Our target is a DUF2442 domain-containing protein from Bacillota, possibly just one domain of it: MKSPDIIRAKVLDDYLIHITFENGEERIFDIKPYLKYPVFKPLKDEKEFNSYKIVDGTIEWSCGADLSTDTFYIESKALKNNAIM

Our starting binder is a nanobody: QVQLVESGGGSAQPGGSLRLSCAVSGSGFRLLIAGWFRQAPGKQRELVARIFTGDGETNYADSVKGRFTISRDNGWNTVYLQSNSLKPEDSAVYYCNVLPRGLSGHALHEYWGQGTQVTVSS

Predicted structure:
Amino acid sequence: MKSPDIIRAKVLDDYLIHITFENGEERIFDIKPYLKYPVFKPLKDEKEFNSYKIVDGTIEWSCGADLSTDTFYIESKALKNNAIM
Amino acid sequence: QVQLVESGGGSAQPGGSLRLSCAVSGSGFRLLIAGWFRQAPGKQRELVARIFTGDGETNYADSVKGRFTISRDNGWNTVYLQSNSLKPEDSAVYYCNVLPRGLSGHALHEYWGQGTQVTVSS
């Protein structure tokens, strides 16, 4: 099953990202575990971390760092804003 | 630990106003997101209003835009929802919701209040 596309992202403190997916789900993703990899190290700079775009249903930073939509979806934590039917 | 207490609910006439308050208490945290959700009988809980603490950006449900305003005091000890031009369809239990910063090094954890009833007469 294909992960839903990302339609909005909001960078928060502590390397967290609030993500809204096209299916209405909202999730929190933590980029900290990726900062150890060379392509992601530039994100330690606040200016660079705030310099992102939604491209083709995922998040891409100006330094070239990105992750697949599946990674953002599978590794994020769901918010309980729609928990009840 | 974070504790939330809502107040300010009650009955209103159509066109009236209510101001909901959410007292946020506890120590060792800062909020990342604060918001209000509501749930009417037989319906899903829905977002009403949200505010991001870092830059103050707000989001509103289309059904309340222009009528409701989320705000807070300077210390984020209280989060408010000013609910103007109330309609019968606004009747619901309103819940305060916060996402604190994980200052203790623990996993992210949402907190919810117990809810406050808003009833707008038809």

Residues are numbered straight along each chain, with no antibody scheme. Every structure and outcome here is computed, and nothing has been measured.

The site lies across the target's strands. Binder L32, I33 and F52 cover target L12 and H18, while L99 and L108 lie against target I28. Binder R50 forms a salt bridge with target E26, and D55 and E57 both pair with target K10. Off to one side, binder E110 and the framework meet the target's C-terminal stretch. A script picks the mutations, and we compare each mutant with the best design so far, the incumbent.

L32→A/L108→G is predicted to impair binding severely. The CDR1 leucine rests on target L12, and the CDR3 leucine on target L16 and I28. With both cut back, the binder has no reliable placement. Losing two hydrophobic contacts is a plausible cause, though we can't divide the blame.

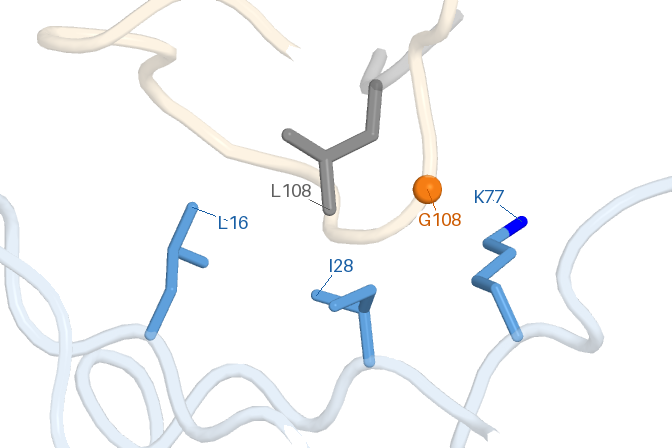
L108→G near target L16, I28 and K77, with the old side chain in gray, the new in orange and target residues in blue. These views use one predicted model apiece and draw its polar contacts as dashes; the description keeps to bonds found in a majority of the models.

For R50→F/D55→E/R101→H, we'd expect much weaker binding than the incumbent's, and no trustworthy complex emerges. Phenylalanine cannot replace the CDR2 arginine's salt bridge to target E26. Glutamate keeps the charge facing target K10 but lengthens its reach, and R101 in CDR3 only grazes target D13 and D14. The missing bridge is the natural suspect.

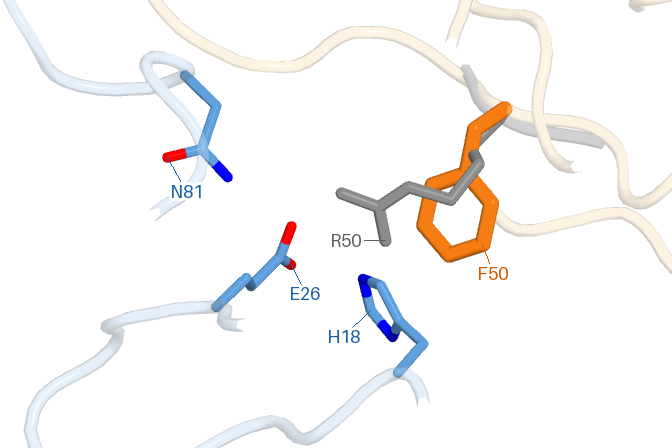
R50→F, overlaid on the earlier pose, with target H18, E26 and N81.

Carrying L32→G/L108→Y, the modelled complex appears far less stable than the incumbent, and its arrangement is uncertain. Glycine leaves nothing to cover target L12, while tyrosine brings a bulky ring toward target L16 and I28. Both a smaller and a larger residue at 108 have now accompanied a trimmed L32, which suggests that this leucine matters.

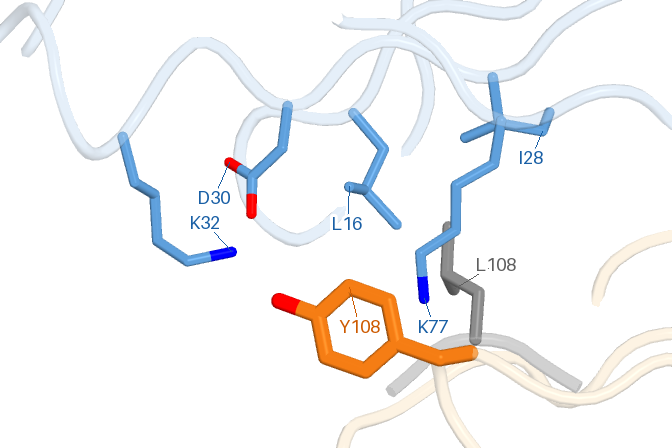
L108→Y, overlaid on the earlier pose, with target L16, I28 and K77.

After I33→E/E110→V, the binder is predicted to hold on more loosely than the incumbent, with no dependable pose. A charge replaces the CDR1 hydrophobe against target H18. In CDR3, E110 lies along target L79 and K80 and hydrogen-bonds to the K80 backbone, which a valine side chain cannot do. Either change could be costly.

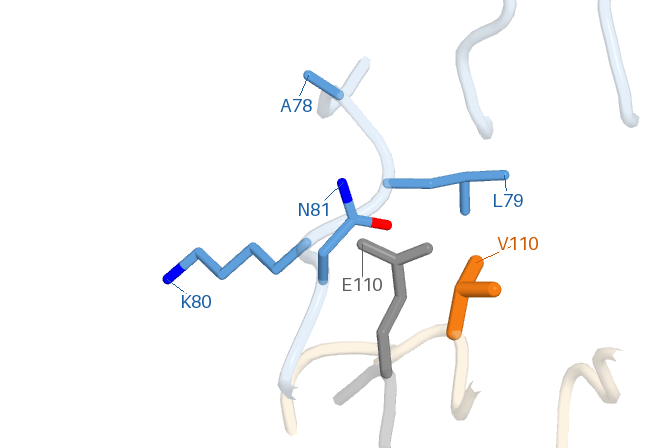
E110→V beside target L79, K80 and N81.

F52→Y/L108→V renders the binder stickier in the prediction, and becomes the incumbent. The CDR2 ring still sits on target K10, L12 and H18, but tyrosine adds hydrogen bonds to target H18 and R8. Valine keeps target I28 and lets go of L16. Binder R50 also settles against target H18, and E110 reaches the target's N81 backbone. The hydroxyl probably suits this partly polar patch, although the valine may contribute too.

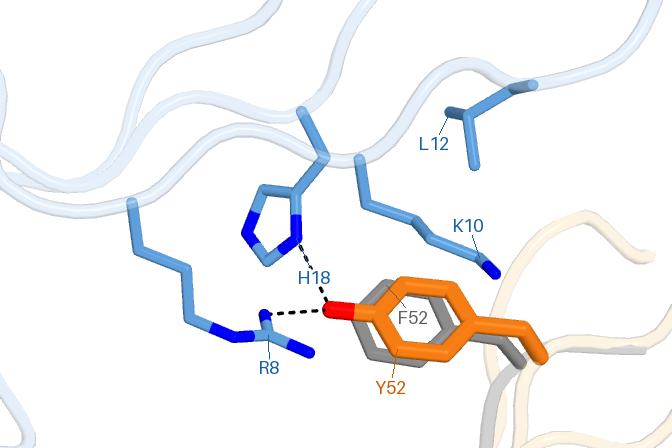
F52→Y among target R8, K10, L12 and H18.

Following D55→N/E57→D/E110→Q, predicted binding is reduced. Neutral N55 gives up the salt bridge to target K10, and the shorter D57 keeps K10 but loses target R8. The binder shifts, and Q110 makes new hydrogen bonds along target K80, N81 and N82, while binder R50 leaves target H18. The gains at the edge apparently don't repay the losses on the strands.

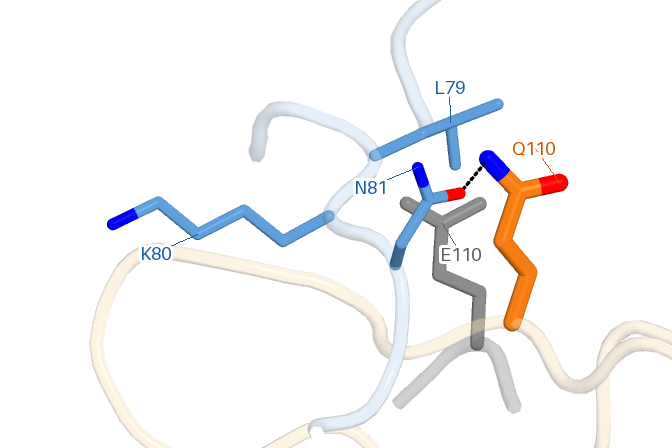
E110→Q beside target L79, K80 and N81.

G54→V/R101→L/H106→G is predicted to improve binding, and we carry all three forward. L101 lies against target D14, which the arginine only brushed. V54 in CDR2 comes just within reach of target K10, V11 and D13, and position 106 makes no lasting contact before or after. Leucine may simply fit this loop better despite the nearby acids, but the contacts explain little.

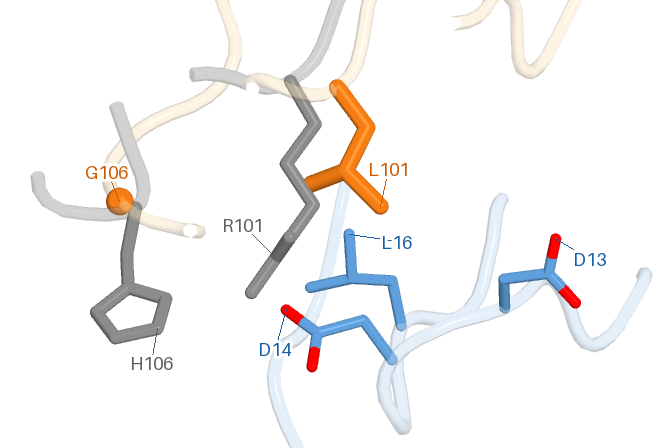
R101→L/H106→G near target D13, D14 and L16.

For R30→L/D55→N/E110→R, we'd expect far weaker binding, and the binder finds no convincing position. R30 in CDR1 pairs with target D13, and D55 with target K10, so two salt bridges go at once. Position 110 also turns positive next to target K80. All three changes plausibly work against the local charges.

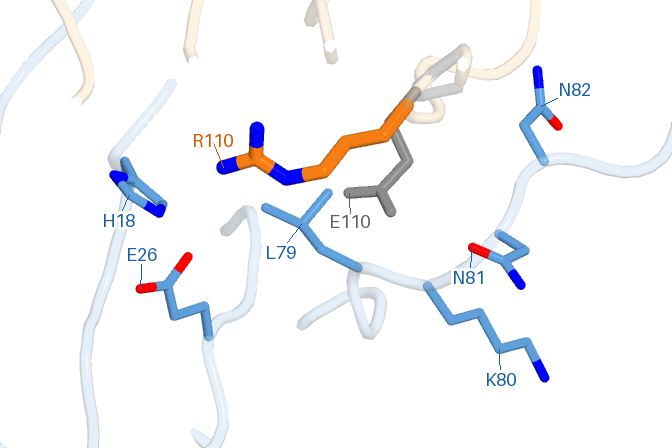
E110→R, overlaid on the earlier pose, with target L79, K80, N81 and N82.

Carrying I33→P/L101→F, the computed complex appears much less stable, too uncertain for us to read its contacts. Proline replaces the side chain touching target H18 and may distort CDR1. Phenylalanine puts a rigid ring where leucine meets target D14. We can't tell which matters more.

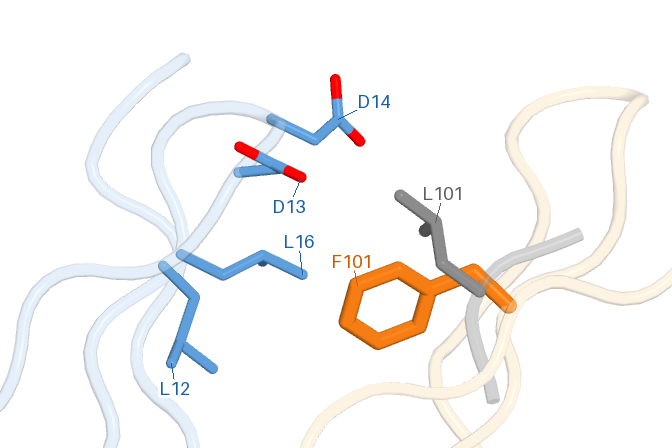
L101→F, overlaid on the earlier pose, with target L12, D13, D14 and L16.

After L32→P/L101→R, we predict a far looser hold than the incumbent's. Proline loses target L12, and arginine loses target D14, forming no salt bridge despite its charge. The binder moves, gaining contacts around target L79 to N82 but losing E110's grip on target K80. Since arginine was tolerated at 101 in earlier incumbents, the proline is the likelier culprit.

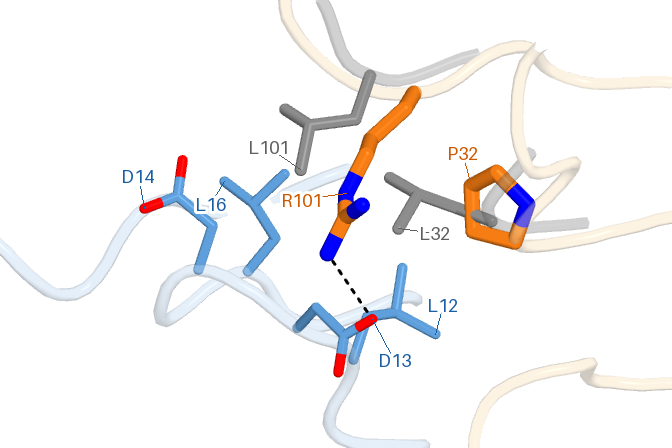
L32→P/L101→R near target L12, D13, D14 and L16.

Y52→M/N59→D/L101→G renders the binder much less sticky, by prediction. Methionine still touches target K10 and H18, but loses L12 and the hydrogen bond to H18. Glycine hardly reaches target D14, and position 59 in CDR2 stays out of contact. Binder R50 also leaves target H18. New contacts, including a salt bridge from binder E57 to target R8, apparently cannot make up for the thinner packing.

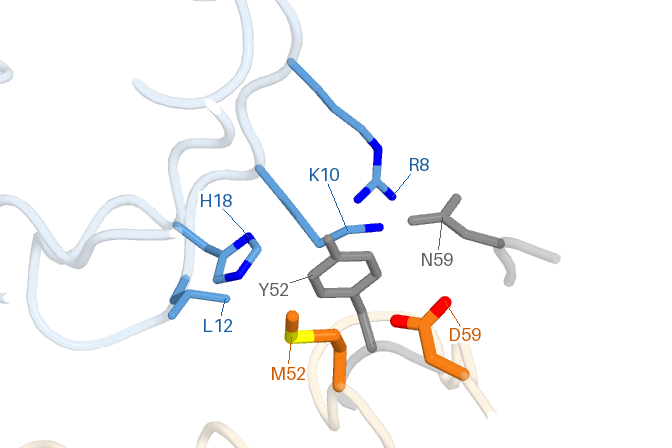
Y52→M/N59→D near target R8, K10, L12 and H18.

Following V54→R/G105→S, predicted binding is enhanced, and this pair joins the incumbent. Where valine only skimmed the surface, arginine stretches along target V11, L12 and D13, forms salt bridges with D13 and E46, and hydrogen-bonds to target N50. Its long chain and charged tip suit this acidic spot between strand and helix. Position 105 in CDR3 makes no steady contact either way, so arginine probably supplies the gain.

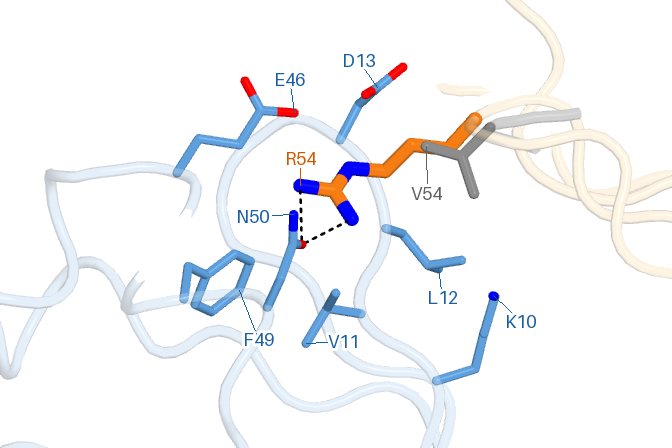
V54→R among target V11, L12, D13, E46 and N50.

Y52→F/L99→V is expected to impair binding. Phenylalanine keeps the ring's contacts with target K10, L12 and H18 but drops the hydrogen bond to H18, and binder R50 again loses that histidine. In CDR3, the shorter V99 no longer reaches target I28. This fits a useful role for the hydroxyl, though the lost hydrophobic contact could explain it as well.

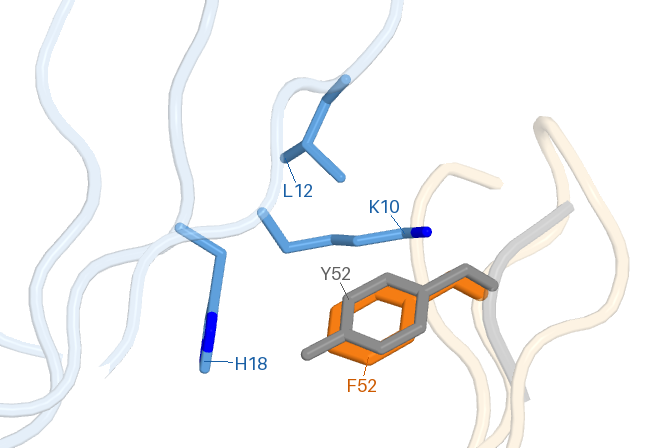
Y52→F with target K10, L12 and H18.

For L32→Y/V108→W, we'd expect weaker binding than the incumbent's. Y32 keeps target L12 and D13, extends to L16 and hydrogen-bonds to D14. W108 spreads over target I28, K77 and L79, where valine offered a backbone hydrogen bond to K77. Meanwhile binder L101 loses target D14. The larger rings may crowd their neighbours, but the contacts don't clearly explain the decline. Touching more of the target need not help.

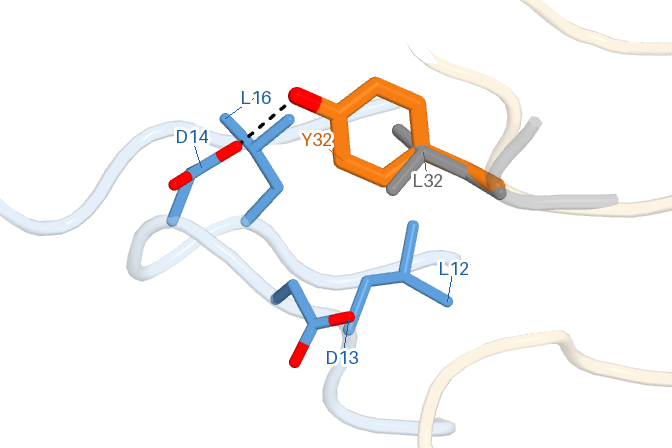
L32→Y with target L12, D13, D14 and L16.

Carrying R30→P/R54→Y, the modelled complex appears far less stable than the incumbent. Tyrosine covers much the same surface as arginine and hydrogen-bonds to target E46 and N50, but it has no charge. Proline loses contact altogether. Both salt bridges to target D13 and the one to E46 disappear, suggesting that filling this space is no substitute for pairing its acids.

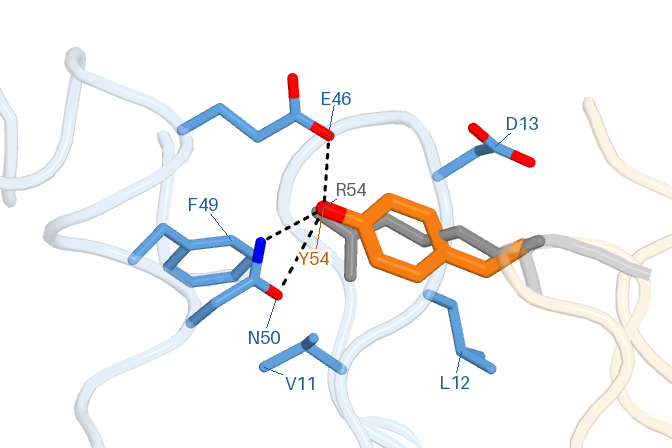
R54→Y among target V11, L12, D13, E46 and N50.

After R54→S/E57→P, the binder is predicted to hold on much more loosely. Serine only brushes target K10 and V11, falling short of D13, E46 and N50. Proline gives up both the packing and the salt bridge with target K10. CDR2 thus loses charge pairs on two sides, which probably accounts for the size of the drop.

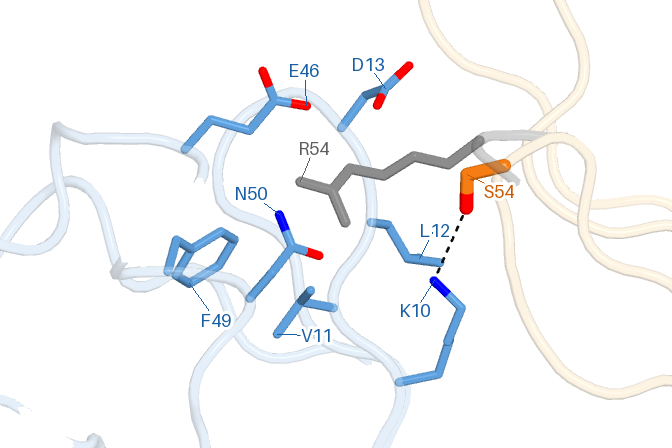
R54→S near target K10, V11, D13, E46 and N50.

I33→L/D55→T renders the binder far less sticky in the model. Leucine keeps target H18 but loses the contact with L12 that isoleucine has in the incumbent. Threonine abandons target K10, and binder V108 loses its backbone bond to target K77. The changes look modest, yet side-chain branching, the missing charge or both seem to matter a great deal.

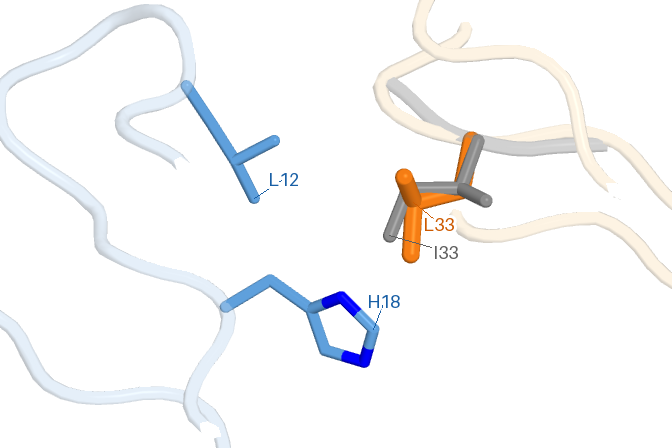
I33→L with target L12 and H18.

Following Y52→R/L101→R, predicted binding is sharply reduced, and no credible pose remains. Arginine replaces the ring over target L12 and H18 and brings a positive charge close to target K10. Position 101 gives up the leucine that meets target D14. As earlier incumbents tolerated R101, the change at 52 is probably the more damaging.

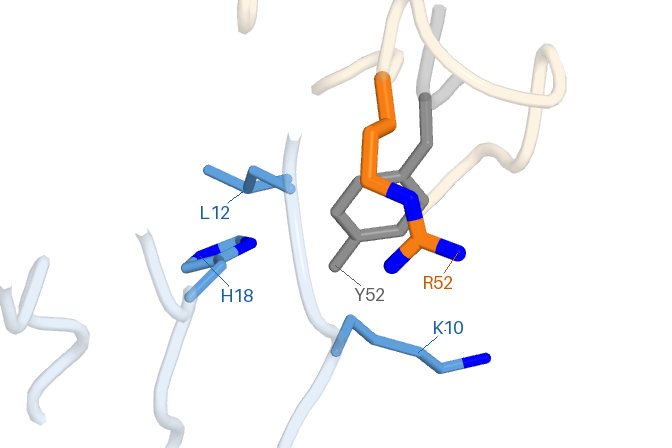
Y52→R near target K10, L12 and H18.

The best design overall is the incumbent reached with V54→R/G105→S. It differs from the start by F52→Y/G54→R/R101→L/G105→S/H106→G/L108→V, has a confidently modelled interface, and is predicted to bind far better.

Here is its sequence: QVQLVESGGGSAQPGGSLRLSCAVSGSGFRLLIAGWFRQAPGKQRELVARIYTRDGETNYADSVKGRFTISRDNGWNTVYLQSNSLKPEDSAVYYCNVLPLGLSSGAVHEYWGQGTQVTVSS

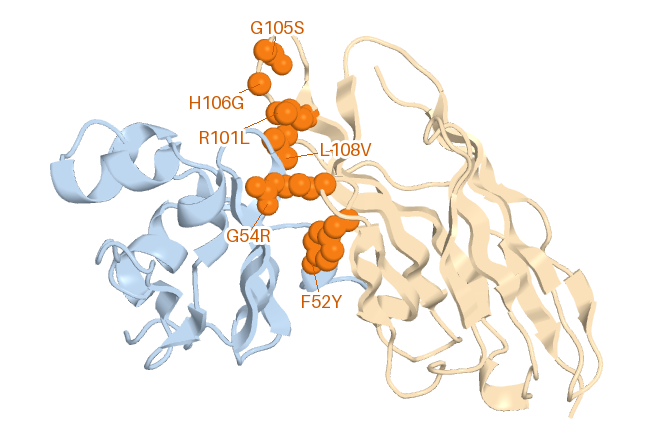
The whole final complex, with the target in pale blue, the binder in pale orange and side chains that differ from the start as orange spheres.

So what does this target want? Every mutant changes several residues, so single-position preferences remain inferences. The predictions favor a close-fitting cover over target L12 and H18: leucine at binder 32, isoleucine at 33, and an aromatic ring at 52, preferably tyrosine for its hydrogen bond.

Around that cover, they favor matched charges. Binder arginines at 30 and 54 serve target D13, with R54 also reaching E46, and binder R50 serves target E26. Binder D55 and E57 pair with target K10. In CDR3, they favor moderate hydrophobes, with L99 on target I28, L101 against target D14 and valine at 108, plus E110 to bond with the target's K80 backbone.

They disfavor trimming L32, putting proline at contact positions, replacing the ring at 52 and neutralizing the paired charges. Adding bulky rings at 32 and 108, or trading contacts on the strands for more along the target's C-terminal stretch, brings no predicted benefit.